# Nanobody mutations against an Actinoplanes CdiI immunity protein domain

The target is a CdiI immunity protein domain-containing protein from Actinoplanes.

Target sequence: MDMSDLPEPLRARMAERDARSSMKVLQDFVARYLPEADGVEEMRADFLYTAGYNVSSLRQDLKAIEAVLAERPAAGVLSRLVAWEGNWVLDDPSDEGAARFLGELAQVLREVIGRAEAG

Starting nanobody, numbered sequentially: QVQLVETGGGLVQAGGSLRLSCVASGGTFSILLMGWFRQAPGKERDFVAGIYISSGVLYYQDSVKGRFTISRDNAKNTVYLQMNSLKPEDTAVYYCKAIIRDLSSGGLGVEVWGRGTLVTVSS

Structure prediction before any mutation:
């Protein structure tokens, strides 16, 4: 369903619902990929493998990262997610460091998705 | 092989306090993160509080902020959870979690869990 086709009040309610589900998608993405990888390059390889059969799930993951970063979650949310749900020890453990790391993952996803769509 | 051992659980009345300890021992390692999760009957394990060991950055679940305090003694590889103003909802098995760097492996951090300590808060 295209958000632009809806009346303004309904669009606002659906956008709020989508933001909440974006956090859920991001939490699932973190749990799936972060604890299993020894670094960003191993995670890139995992994304490339997934793109071979389900690039749509990677698009959903990318959309979720971008949406969550845009809404600027409450203090502690991003840093806790990366460290304690993802087991990923950052040099900068703050929310700002977590946001930068998630932005890096979003860029890796864009590259992998772009590669899969070009072929 | 690294082990985490929790102590300090027990039965306490609502409004009371308990102090949990978690000691990491065994092998040659450096601790990157240490913290606490809890699991109530029939529920999933839930984050409670944690600490980034090198920086001292602290994390708390919203429901325990102001009531629980995490602290550490790096010389003893120990993390403490001071639990004040306890509520029946805090009843759970409390598990210690660490992310360690095992110096024998040379790799990224490895997740280690303790066996848990029961906290029961009566009304």
């Amino acid at each position: 369903m295209d958000m632009s086709d809806l009346p303004e009040p309904l669009r606002a309610r659906m956008a709020e619902r989508d933001a909440r589900s974006s956090m859920k998608v991001l939490q699932d993405f973190v749990a799936r990929y972060l604890p299993e990888a020894d670094g960003v390059e191993e995670m890139r390889a995992d994304f490339l493998y997934t793109a071979g059969y389900n690039v749509s799930s990677l698009r959903q993951d990318l959309k979720a990262i971008e949406a969550v970063l845009a809404e600027r979650p409450a203090a502690g949310v991003l840093s806790r997610l990366v460290a304690w749900e993802g087991n990923w020890v950052l040099d900068d453990p703050s929310d700002e460091g977590a946001a930068r790391f998630l932005g890096e993952l979003a860029q890796v996803l864009r590259e992998v998705i772009g590669r899969a769509e070009a072929g | 092989q690294v082990q985490l051992v929790e102590t300090g659980g027990g039965l306490v009345q609502a409004g009371g306090s308990l102090r949990l300890s978690c000691v990491a021992s065994g092998g040659t390692f450096s601790i990157l993160l240490m913290g606490w999760f809890r699991q109530a009957p029939g529920k999933e394990r839930d984050f409670v509080a944690g600490i980034y060991i090198s920086s001292g950055v602290l994390y708390y679940q919203d429901s325990v902020k102001g009531r629980f305090t995490i602290s550490r003694d790096n010389a003893k590889n120990t993390v403490y959870l001071q639990m004040n103003s306890l509520k029946p909802e805090d009843t759970a098995v409390y598990y210690c979690k660490a992310i360690i760097r095992d110096l024998s492996s040379g790799g990224l951090g490895v997740e280690v869990w303790g066996r848990g300590t029961l906290v029961t808060v009566s009304s």

All structures and binding outcomes here are computational predictions, and none has been measured.

## Trial 1

Problem: Is the binder variant G35T with Y59R a predicted gain or loss for binding?

Solution: Seemingly a loss. In the parent sequence, G35 in CDR1 grazes target W84, while Y59 in CDR2 lies against target S79, R80 and W84 and hydrogen-bonds to the P93 backbone. The variant has no reliable pose, and neither mutation can be blamed alone.

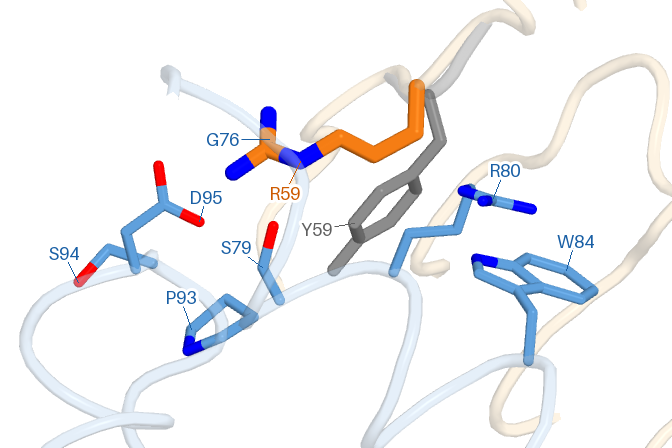
Y59R is overlaid on the parent pose, with the old side chain gray, the new one orange, and target residues including S79, R80 and W84 blue. Here and below, any dashes link polar atoms that lie close in one sampled model; the text counts only contacts that most of the models share.

## Trial 2

Problem: What happens to binding if we go with E111H?

Solution: Predicted binding gets weaker. E111 in CDR3 hydrogen-bonds to target N87. Histidine's ring may fit poorly there, but the variant cannot be placed with confidence.

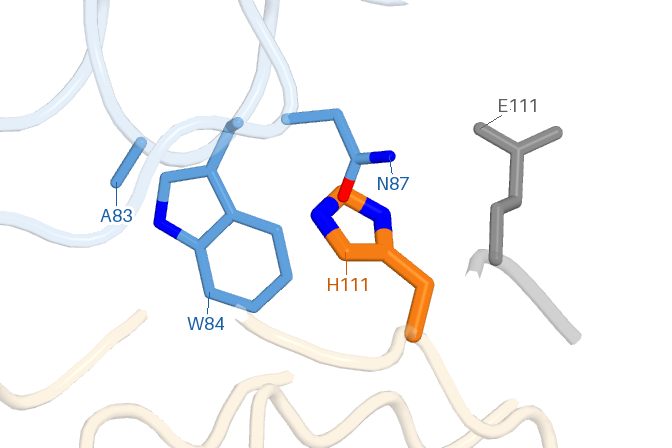
E111H is shown with target A83, W84 and N87.

## Trial 3

Problem: What happens to affinity when S55I and E111H are introduced together?

Solution: Predicted affinity falls. S55 in CDR2 has no lasting target contact, and E111H again replaces a partner of target N87. No dependable pose emerges, so isoleucine apparently fails to rescue the histidine.

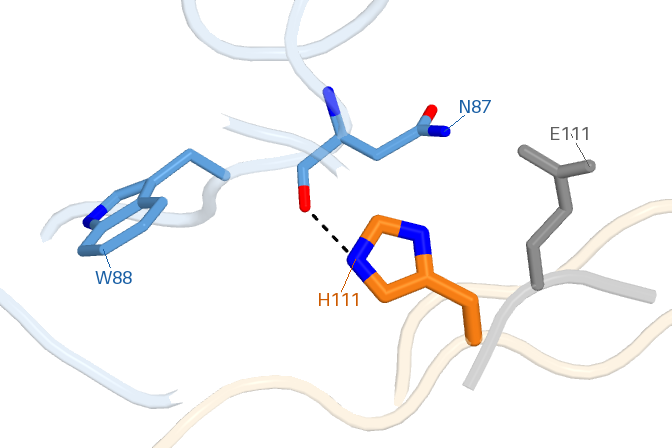
E111H is shown with target N87 and W88.

## Trial 4

Problem: Does the K97Y variant lose affinity for the target?

Solution: Yes, a loss is predicted. K97 in CDR3 hydrogen-bonds to target N87 and the W84 backbone. The variant's pose is uncertain, but a rigid tyrosine probably cannot reproduce the bonds made by flexible lysine.

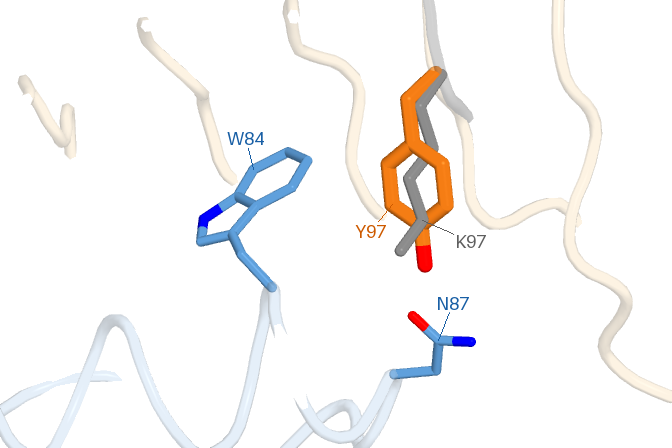
K97Y is overlaid on the parent pose beside target W84 and N87.

## Trial 5

Problem: Is L32Y with Y59N a predicted gain or loss for binding?

Solution: Seemingly neither; a wash. In CDR1, Y32 keeps leucine's contact with target V89, reaches P93 and hydrogen-bonds to the L90 backbone. Binder N59 trades tyrosine's contacts for hydrogen bonds to target S79 and W84. CDR3 gains contacts with target V89 and P35, but binder L33 and Y52 leave V89, and Y52 loses its bond to target L90. These shifts may cancel, and the parent sequence stays.

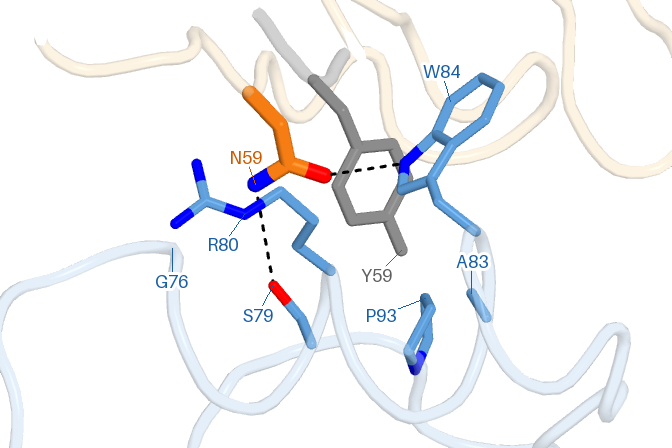
Y59N is shown with target S79, R80, W84 and P93.

## Trial 6

Problem: What happens to binding if we go with I99D?

Solution: It is expected to weaken. I99 in CDR3 rests against target N87. The variant has no trustworthy pose, though partly burying a charge where a hydrophobic side chain sat may be costly.

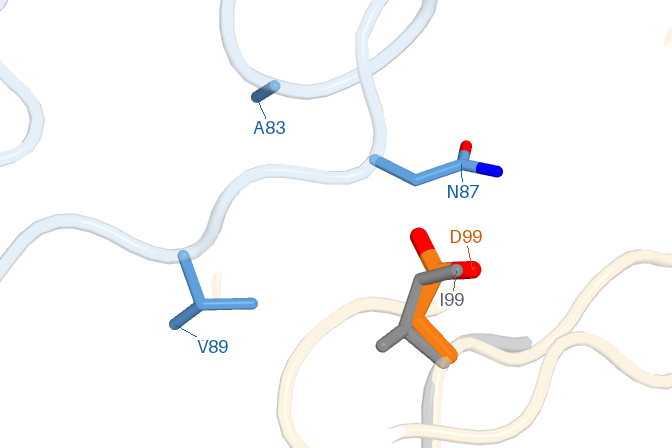
I99D is overlaid on the parent pose near target A83, N87 and V89.

## Trial 7

Problem: What happens to affinity when G35N is introduced?

Solution: Computed affinity falls, and the pose becomes uncertain. Even without a side chain, binder G35 brushes target W84, so asparagine may crowd that ring.

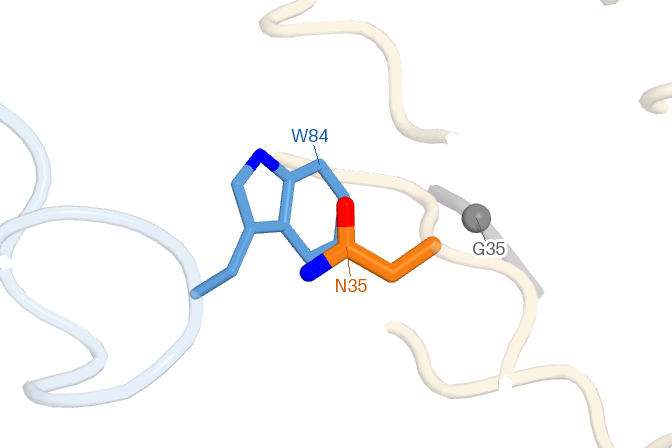
G35N is overlaid on the parent pose beside target W84.

## Trial 8

Problem: Does the L108F variant lose affinity?

Solution: No, predicted affinity is roughly preserved. Either side chain in CDR3 leans on target D38, whose carboxylate probably gains little from a larger hydrophobic neighbour. Binder Y59 also loses contact with target R80. The mutation is not kept.

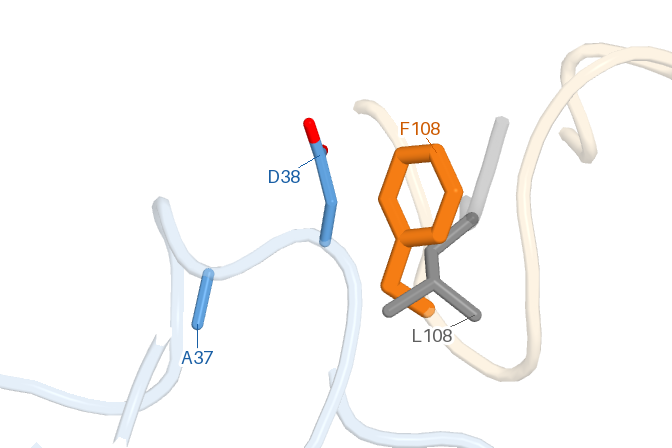
L108F is shown near target A37 and D38, with the parent overlaid on the variant's pose.

## Trial 9

Problem: Is Y52K a predicted gain or loss for binding?

Solution: Seemingly a loss. Y52 in CDR2 covers target V89 and P93 and hydrogen-bonds to the L90 backbone. Lysine gives no convincing pose, perhaps because this loop suits a broad ring better than a thin, charged chain.

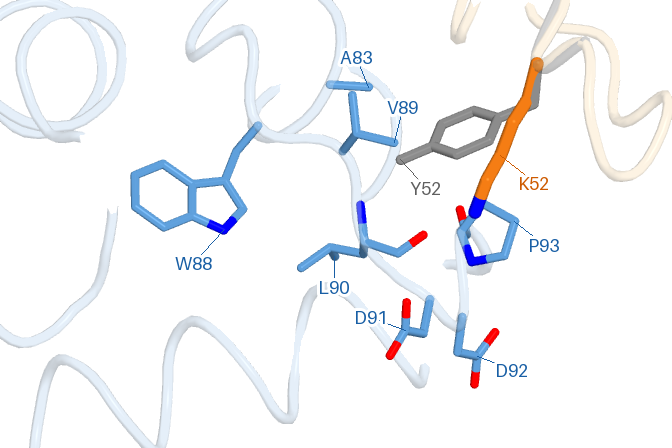
Y52K is overlaid on the parent pose near target V89, L90 and P93.

## Trial 10

Problem: What happens to binding if we go with G107R?

Solution: Predicted binding improves, and G107R joins the parent sequence. Neither glycine nor arginine at this CDR3 position holds a steady target contact, so the contacts do not explain the gain. Longer-range attraction to target D38 is one possibility.

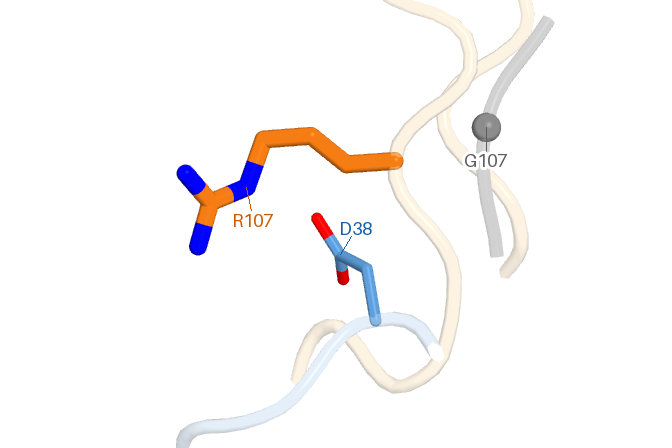
G107R is shown with target D38.

## Trial 11

Problem: What happens to affinity when L32R is introduced?

Solution: Modelled affinity rises, and L32R is carried forward. Arginine lies against target V89, as leucine did. The new contact is elsewhere: binder R107 now forms a salt bridge with target D38, suggesting an indirect benefit.

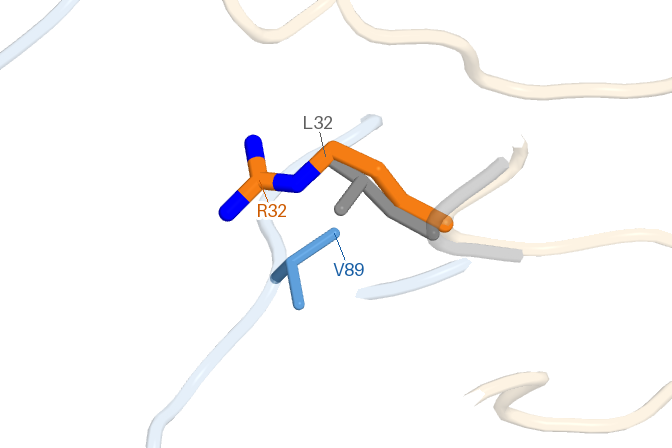
L32R is shown with target V89.

## Trial 12

Problem: Does the variant with Y59W and E111P lose affinity?

Solution: No, it gains predicted affinity, and both mutations enter the parent sequence. W59 keeps tyrosine's packing against target S79, R80 and W84, extends it to A83 and P93, and hydrogen-bonds to S79 instead of the P93 backbone. P111 replaces a hydrogen bond to target N87 with packing. Binder K97 also settles against target W84, and binder R107 hydrogen-bonds to the target's P35 backbone. The larger ring may cover the helix better, but neither mutation is tested alone.

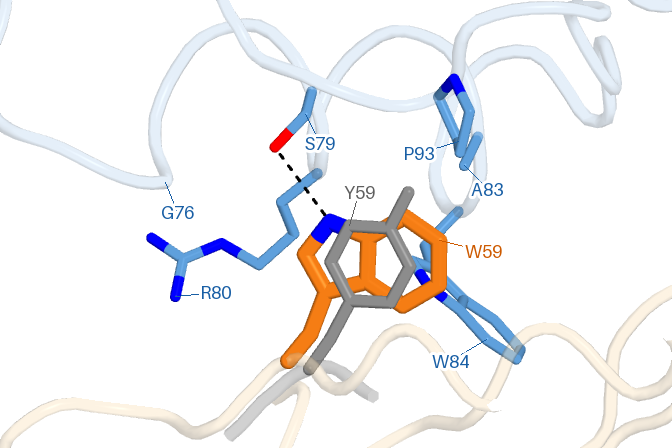
Y59W is shown with target S79, R80, A83, W84 and P93.

## Trial 13

Problem: Is G35Q a predicted gain or loss for binding?

Solution: Seemingly a large loss, with no reliable pose. As with asparagine, a side chain at binder position 35 probably takes space that glycine leaves for target W84.

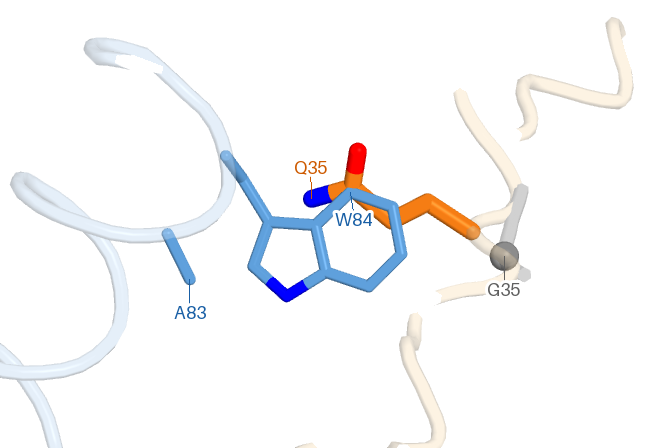
G35Q is overlaid on the parent pose beside target A83 and W84.

## Trial 14

Problem: What happens to binding if we go with L33V?

Solution: Predicted binding gets much weaker. L33 in CDR1 spans target A83, W84 and V89, whereas the shorter valine reaches only W84. Binder I99 picks up V89, but binder R107 loses its bond to target P35. Leucine's reach seems important on this hydrophobic patch.

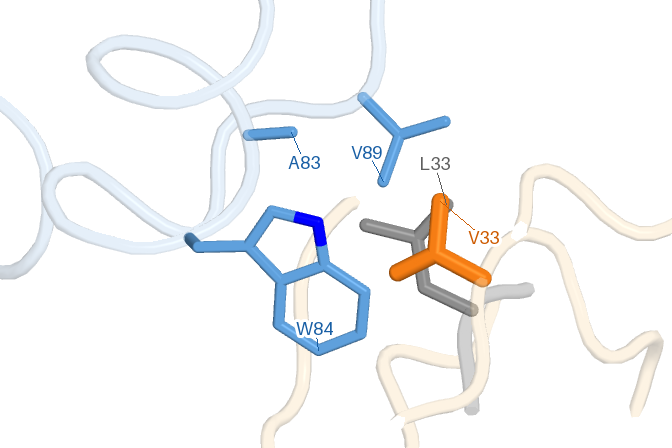
L33V is shown with target A83, W84 and V89.

## Trial 15

Problem: What happens to affinity when W59M and R107Q are introduced together?

Solution: Computed affinity falls. M59 still touches target S79, R80 and W84, but loses A83, P93 and the S79 hydrogen bond. Neutral Q107 only skims target D38, giving up the salt bridge and the P35 bond. New contacts from binder R32 and I99 to target V89 apparently do not compensate. Either mutation, or both, could be responsible.

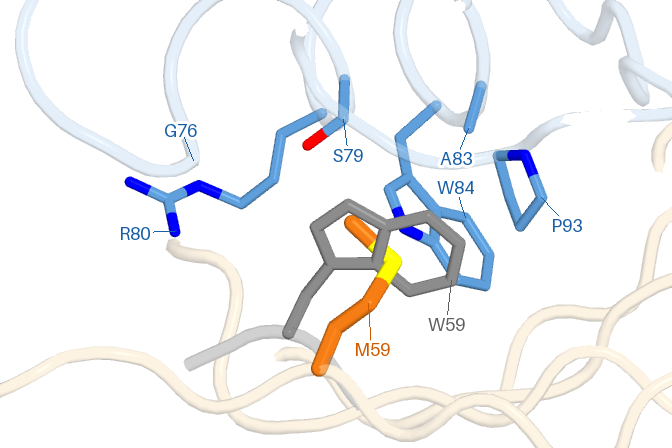
W59M is shown with target S79, R80, A83, W84 and P93.

## Trial 16

Problem: Does the variant with G50K and W59H lose affinity?

Solution: Yes, a large loss is predicted. G50 in CDR2 lightly touches target W84, so lysine may crowd it, while histidine offers the target helix less surface than W59. The pose is uncertain, and the two effects cannot be separated.

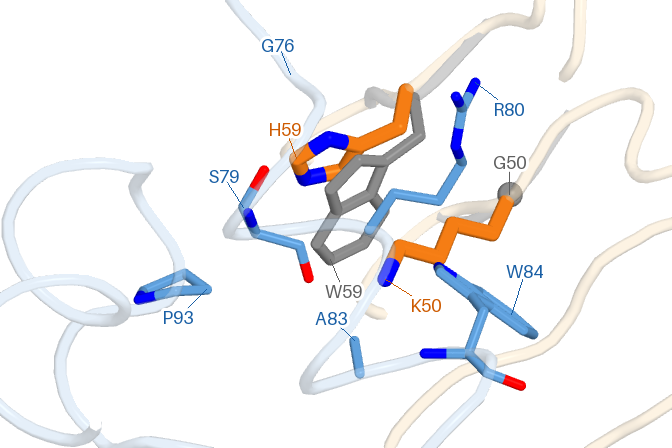
G50K and W59H are overlaid on the parent pose near target S79, R80, W84 and P93.

## What this target wants from a binder

The best design comes from trial 12 and carries L32R, Y59W, G107R and E111P. Its predicted binding is far better than the starting nanobody's, with moderate confidence in the modelled interface.

Final sequence: QVQLVETGGGLVQAGGSLRLSCVASGGTFSIRLMGWFRQAPGKERDFVAGIYISSGVLWYQDSVKGRFTISRDNAKNTVYLQMNSLKPEDTAVYYCKAIIRDLSSGRLGVPVWGRGTLVTVSS

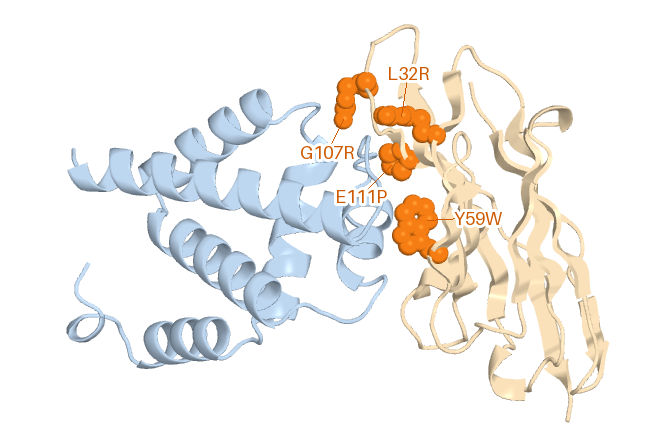
The final complex shows the target in pale blue, the binder in pale orange, and the mutated side chains as orange spheres.

The predictions favor a hydrophobic cradle for target W84, built from binder L33, W59 and framework F37 and F47, with glycine at 35 and possibly 50 leaving room. On the adjoining target loop, they favor the binder's aromatic Y52 over V89 and P93, supported by binder R32 and V57. Target N87 takes a hydrogen bond from binder K97 and nonpolar packing from I99 and P111. Arginine at binder position 107 complements target D38. W59 and P111 improve on the starting residues as a pair, with their separate shares unknown.

The predictions argue against adding a side chain at binder position 35, shortening L33, putting lysine at 52 or aspartate at 99, and placing tyrosine at 97 or histidine at 111.